# Fitting a nanobody to a PEP-CTERM domain protein

A phenylalanine sits on a strand of the target, with side chains from the nanobody's CDR1 and CDR3 loops gathered around it. The target is a PEP-CTERM protein-sorting domain-containing protein from Pseudomonadota, and the site mixes aromatic rings and prolines with small polar residues.

Target sequence: MRTCKKTAQAVMGFTVALLAGNALAAIPAPLVGTYLTYTFITDPGLFGTASLVGDDLVFAPTAAFKATSANGAPGFKSQNVIVQVSINDAYLSTLALSSFSLSEGGSYSLSGTSATAGATGYLSALDIEGTTANSLSGSITASGLGVPGTHAWTGAAGIALPGTGWGGADGVVSSVKLTLSNQLFATTGPNSAAEIWKDAVNLHVATSPIPEAETYAMMLAGLGLVGFMARRRARLPA

Starting nanobody: QVQLQESGGGLVQPGGSLRLSCAASGTLEGLPLMGWYRQAPGKERELVASITIDGDANYAESVEGRFTISRDNVKNTLYLQMNSLKPEDTAMYYCRDYQSESWGQGTQVTVSS

A model of the two together, with the target as the first chain:
């Protein structure tokens, strides 16, 4: 079986020695959207296959992203993924990053008198463009949990970037390192069962326009001059 | 790396009480699920009680009604109040954090007349 599957990989990728097996090909190639590029720093792991819907980053979680418990033995599953989101080169002078929204969901099942399932986690953003390591985080708020039987649950987290302090010297945020942190858990007493699993994760990254560089520079120079002259006059108030 | 430190064990008479504590350090986030385990000589480690970050607790049948698990999320400290102690509760008691899969070093509880 060396002819069809390995021919292209053997020609271009044989220096990688078959990438040392399937586990070592775990960090995906960058995903390039219209306005945004996502570059993975870590293996998505239990988040599963990543893809784009428009410029949204979407994960298809694996079946293993599931926590189960029956008759006392707790279940726990955790995964973090770190991904850098950047404005594409063609738009660096026209767009800035403004906010990040995580939405996720799945199903759970509770039976018996003592069964609990839950989901926790965070969306976190790190400014990688300045000398100050600014960061923000938003906890995942889970909804629809706690009802006996089989039901859906949803989770959401959000981050809005501040108007100042991010983006280095020019204050325009073009790249951010995001951490998606998720945990699922299930606990039970006697004669009880619980499970919870994740079906979908969607990350929406909002952009906002920035003024044309020439216009902005001329406007600031003009306002600076007007402000300087007005400040001289403001020392003579009514 | 989460580090766990148990305390509060000791020698007590049957019917007595002890309160175990487990201080967690080395974490920036809340711990979603924690538990107490125990291991008697020659036996496997067994779950005693578990508690979620929201305070939902579950107990082994052998200790239900006598033991109470609780936590302080501000101090990142897990507790086990053990009342009506029996000789069969004699064991090394261990704290566990499920997210990091960390164990403490254990604290000995001995119940004898």

Every structure and outcome here is computed, and nothing has been measured in a laboratory. Residues are numbered sequentially along each chain, not by an antibody scheme. Each trial changes the best design so far, and its changes carry forward only if they improve on that design.

## 1. Position 98

What is the verdict on Tyr98Ile? It is predicted to be highly detrimental. The binder's Tyr98, in CDR3, rests against the target's Pro74 and Phe76, and with isoleucine no convincing complex emerges. A flat ring probably suits these proline and phenylalanine surfaces better than a branched chain does.

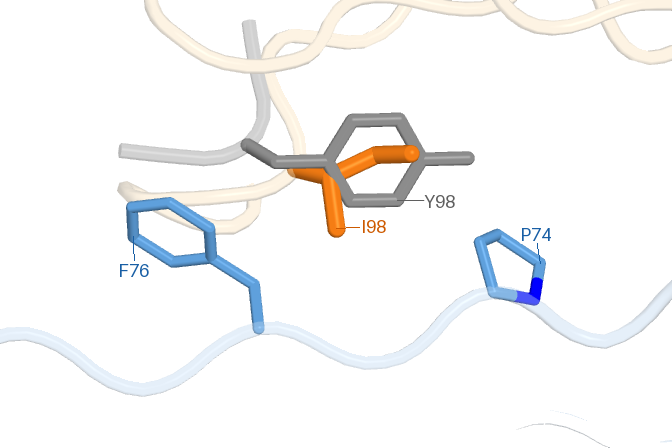
Tyr98Ile is shown with the old side chain in gray, the new one in orange, and the target's Pro74 and Phe76 in blue. Throughout, dashed lines are the polar contacts of just the one model drawn; the discussion ignores those that don't recur across predictions.

## 2. Positions 33 and 50

Is Leu33Val/Ser50Ala likely to make the binder stickier? No, it is predicted to be far less sticky. Leu33 in CDR1 lies against the target's Phe76 and Thr187, while Ser50 in CDR2 grazes Pro74 and Thr187. The variant has no reliable placement. Valine may be too short, but the changes cannot be judged separately.

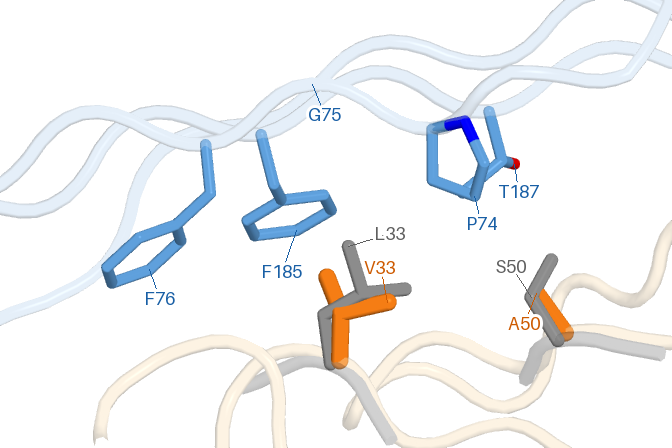
Leu33Val/Ser50Ala appears beside the target's Pro74, Phe76, Phe185 and Thr187.

## 3. Position 58

Does Asn58Leu make the association less stable? Yes, the modelled association is much less stable. Asn58 in CDR2 hydrogen-bonds to the target's Ser114, Thr187 and Gly189 backbone, and leans on Thr188. Leucine is similar in size, but its side chain cannot form hydrogen bonds, which may be why the binder's placement becomes uncertain.

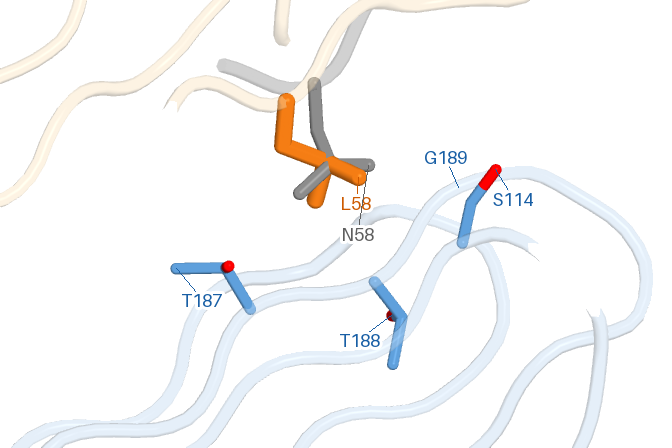
Asn58Leu is drawn with the target's Ser114, Thr187, Thr188 and Gly189.

## 4. Positions 33 and 59

Would Leu33Gln/Tyr59Phe be a gain or a loss for binding? A large predicted loss, with no dependable bound arrangement. Glutamine brings a polar group where leucine meets the target's Phe76 and Thr187, plausibly a poor trade. The binder's Tyr59, in CDR2, only brushes the target's Pro190, though losing its hydroxyl could also matter.

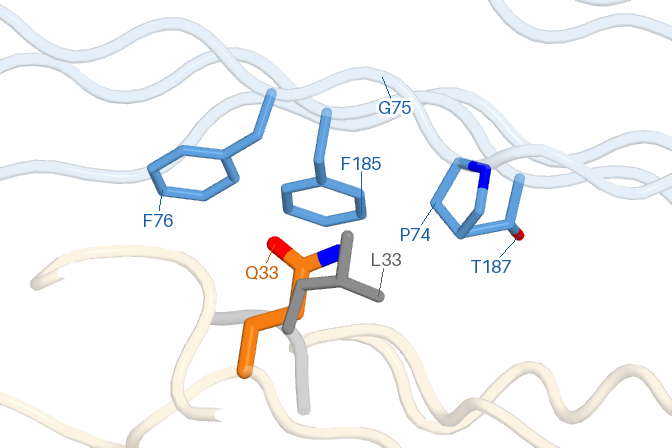
Leu33Gln is overlaid on the earlier pose, near the target's Pro74, Phe76, Phe185 and Thr187.

## 5. Position 58

What is the verdict on Asn58Ser? It is computed to be strongly detrimental. Serine only skims the target's Thr187, Thr188 and Gly189, and asparagine's hydrogen bonds are gone. Polarity alone seems insufficient when the side chain is this short.

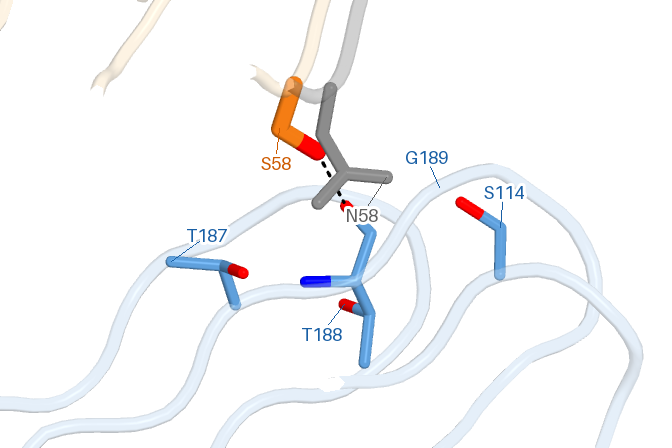
Asn58Ser appears with the target's Ser114, Thr187, Thr188 and Gly189.

## 6. Position 58

Is Asn58Gln likely to make the binder stickier? Yes, it is predicted to be stickier, and Gln58 is carried forward. Glutamine keeps the hydrogen bonds to the target's Ser114 and Gly189 backbone and the contact with Thr188, while the bond to Thr187 gives way to packing. Its extra methylene may let the amide settle more comfortably.

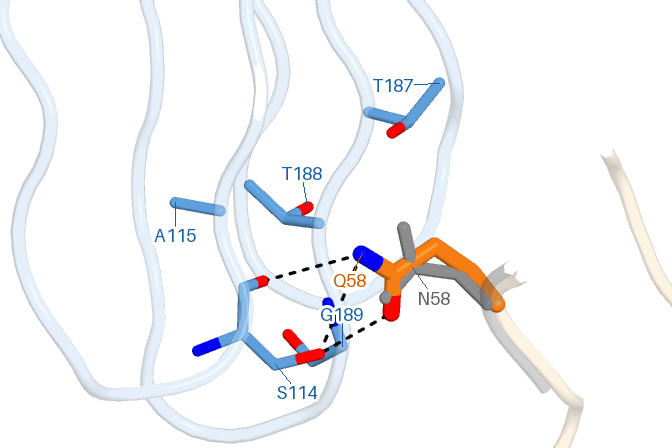
Asn58Gln is shown among the target's Ser114, Ala115, Thr187, Thr188 and Gly189.

## 7. Positions 52, 56 and 58

Does Thr52Val/Asp56Ser/Gln58Asn make the association less stable? Yes, predicted stability falls sharply. Within CDR2, Val52 retains threonine's contact with the target's Phe185, and Asn58 regains its hydrogen bond to Thr187. However, Ser56 scarcely reaches the target's Thr116, where aspartate rests, and the binder's Pro32 loses the target's Gln183. Undoing Gln58 probably contributes, but the blame cannot be divided.

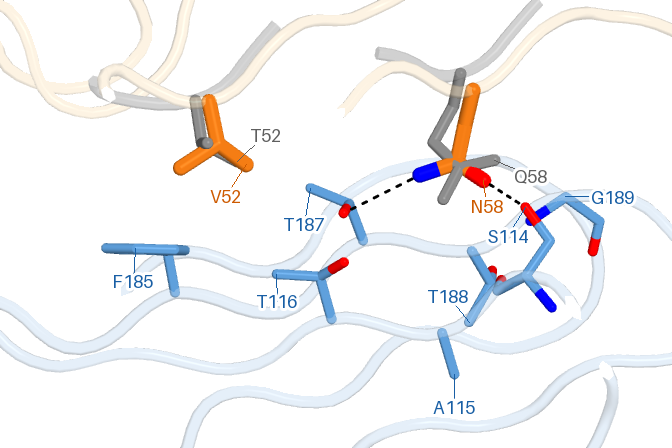
Gln58Asn and Thr52Val are drawn with the target's Ser114, Thr116, Phe185, Thr187 and Gly189.

## 8. Positions 29, 50 and 98

Would Glu29Ser/Ser50Arg/Tyr98Met be a gain or a loss? A large computed loss, leaving no trustworthy complex. Glu29 in CDR1 lies against the target's Tyr122, which serine may not reach. Arginine could crowd the space by the target's Pro74 and Thr187, and methionine offers Pro74 and Phe76 no ring. Any of these might be responsible.

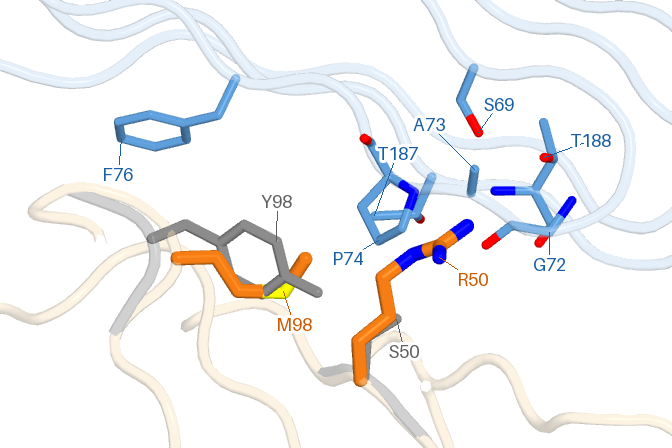
Ser50Arg and Tyr98Met are superimposed on the earlier pose, beside the target's Pro74, Phe76 and Thr187.

## 9. Positions 53, 58 and 98

What is the verdict on Ile53Thr/Gln58Pro/Tyr98Lys? It is predicted to be very detrimental, and the new contacts are uncertain. Ile53 in CDR2 has only a glancing contact with the target's Thr120 to lose. Proline removes the amide that bonds to the target's Ser114 and Gly189, and lysine brings charge toward nonpolar Pro74 and Phe76, so either could be costly.

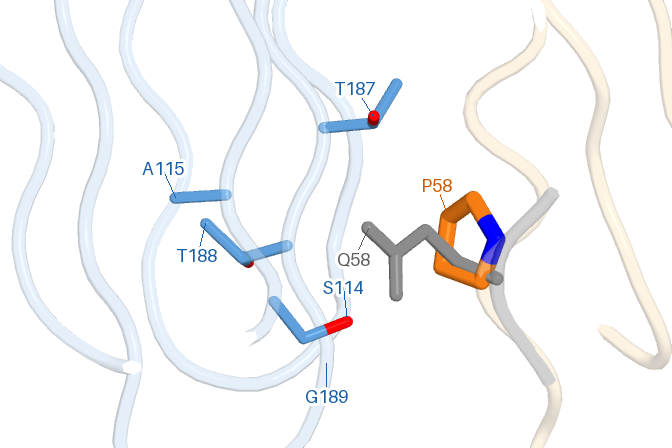
Gln58Pro is placed on the earlier pose, with the target's Ser114, Thr187, Thr188 and Gly189.

## 10. Positions 29, 56 and 98

Is Glu29Lys/Asp56Phe/Tyr98Lys likely to make the binder stickier? No, it is expected to be much less sticky. The original side chains meet the target's Tyr122, Thr116 and Pro74–Phe76 patch, respectively, while the variant finds no clear seat. Losing the binder's Tyr98 is a reasonable suspect, though the shift toward positive charge or the bulk at 56 may contribute.

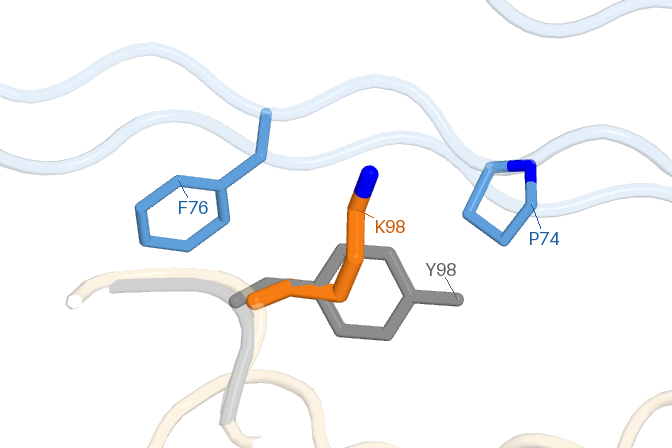
Tyr98Lys is overlaid on the earlier pose, next to the target's Pro74 and Phe76.

## 11. Positions 50, 53 and 56

Does Ser50Pro/Ile53Leu/Asp56Tyr make the association less stable? Yes, it is modelled as far less stable, with no well-defined fit. Beforehand, the binder's Ser50 and Ile53 touch the target only lightly, and Asp56 sits against the target's Thr116. Proline may distort the start of CDR2, or tyrosine may be too large, but neither is tested alone.

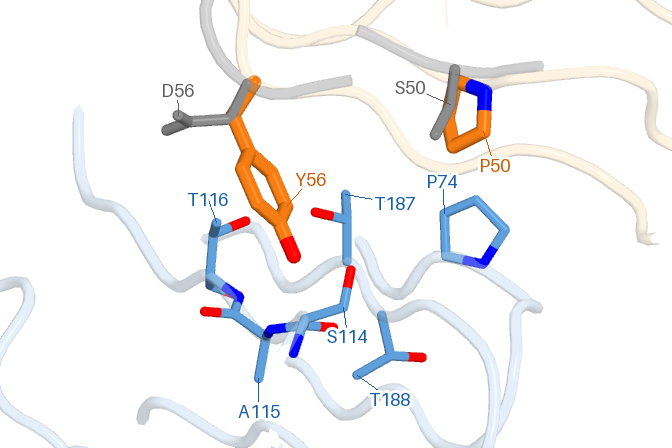
Asp56Tyr and Ser50Pro are laid over the earlier pose, near the target's Pro74, Ser114, Thr116 and Thr187.

## 12. Positions 53 and 98

Would Ile53Glu/Tyr98His be a gain or a loss? A large predicted loss, and the binder cannot be placed reliably. Histidine keeps a ring for the target's Pro74 and Phe76, but a smaller, more polar one that may cover them poorly. The new charge near the target's Thr120 is another possible cause.

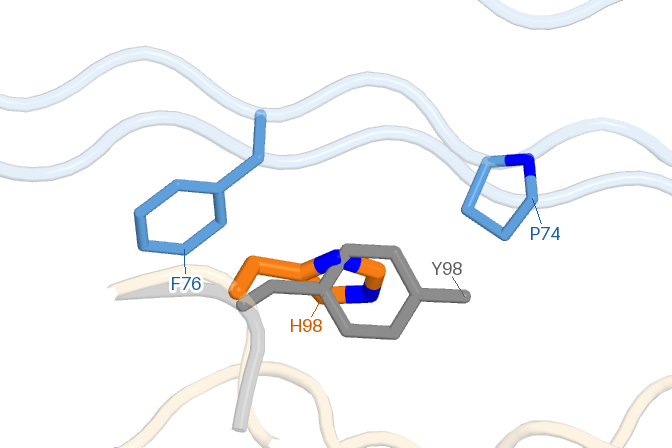
Tyr98His is superimposed on the earlier pose, with the target's Pro74 and Phe76.

## 13. Positions 34 and 50

What is the verdict on Met34Leu/Ser50Thr? It is predicted to be beneficial, and both changes join Gln58. Where serine merely grazes the target's Pro74 and Thr187, threonine sits against Pro74, perhaps through its added methyl group. Residue 34 in CDR1 makes no lasting target contact before or after, although it could help from within the nanobody.

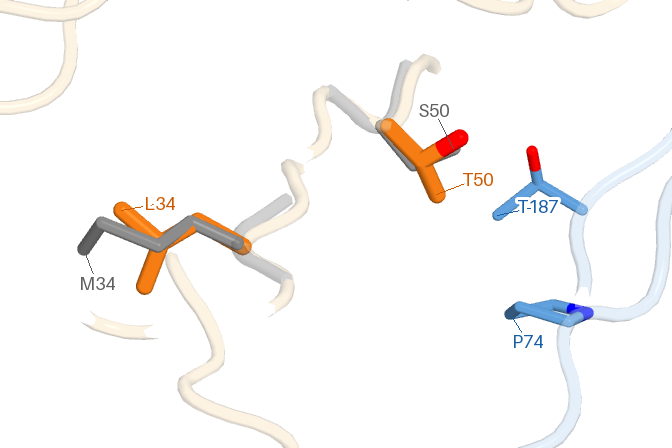
Met34Leu/Ser50Thr is shown with the target's Pro74 and Thr187.

## 14. Positions 32, 52 and 56

Is Pro32Met/Thr52Asn/Asp56Ser likely to make the binder stickier? No, it is predicted to be far less sticky, with no credible complex. Pro32 in CDR1 nestles among the target's Phe76, Gln183 and Phe185, while the binder's Thr52 and Asp56 meet Phe185 and Thr116, respectively. Flexible methionine may spoil proline's compact fit, though the other changes could share the blame.

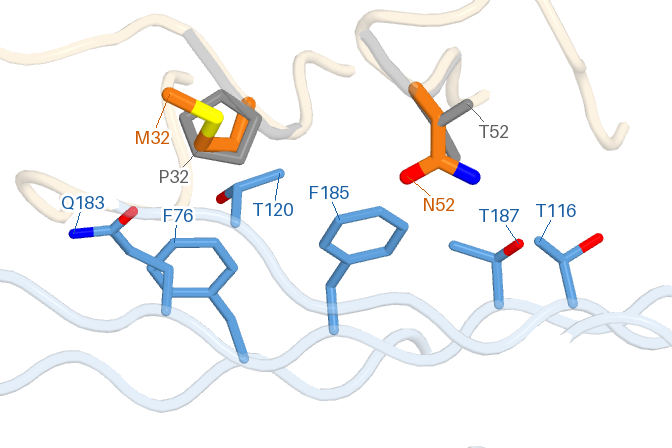
Pro32Met and Thr52Asn are overlaid on the earlier pose, near the target's Phe76, Thr116, Gln183 and Phe185.

## 15. Positions 29, 30 and 56

Does Glu29Phe/Gly30Pro/Asp56Val make the association less stable? No, it is predicted to become more stable, and all three changes are kept. In the best design so far, Glu29 no longer holds a steady contact, whereas Phe29 lies against the target's Tyr122 and Ser137. Like glycine, Pro30 makes no persistent contact, but it may stiffen CDR1. Val56 keeps aspartate's contact with the target's Thr116, without the charge. Pairing aromatic rings is an appealing explanation, but the credit belongs to the set.

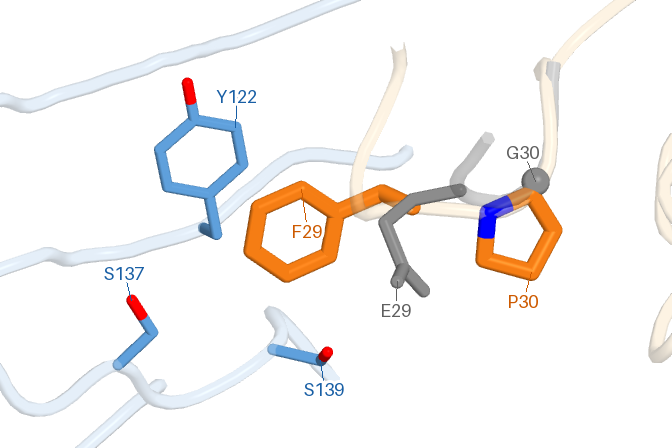
Glu29Phe and Gly30Pro appear with the target's Tyr122, Ser137 and Ser139.

## What this target wants

The best design overall carries Glu29Phe/Gly30Pro/Met34Leu/Ser50Thr/Asp56Val/Asn58Gln. It is predicted to bind far better than the start, with a confidently modelled interface.

Final nanobody: QVQLQESGGGLVQPGGSLRLSCAASGTLFPLPLLGWYRQAPGKERELVATITIDGVAQYAESVEGRFTISRDNVKNTLYLQMNSLKPEDTAMYYCRDYQSESWGQGTQVTVSS

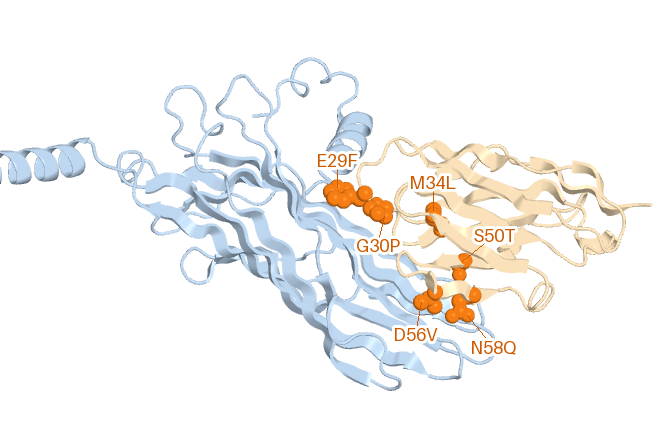
The final complex has the target in pale blue and the binder in pale orange, with side chains that differ from the start as orange spheres.

The predictions favor a largely nonpolar center, with the binder's Pro32, Leu33 and Tyr98 surrounding the target's Phe76. Nearby, the binder's Leu47 and Thr50 meet the target's Pro74, its Thr52 and Ile53 meet Phe185, and its Gln99 meets Phe76 and Gln183. The clearest evidence, from single changes, supports tyrosine at binder position 98 and an amide at 58, preferably glutamine, to reach the target's Ser114 and Gly189 backbone.

Combined changes suggest that the binder also benefits from phenylalanine at 29 and compact, branched side chains at 50 and 56, accompanied by Pro30 and Leu34. The predictions argue against giving up the tyrosine at 98 or the amide at 58. More tentatively, they discourage replacing Pro32, making position 33 shorter or polar, putting arginine or proline at 50, and placing serine or a large ring at 56.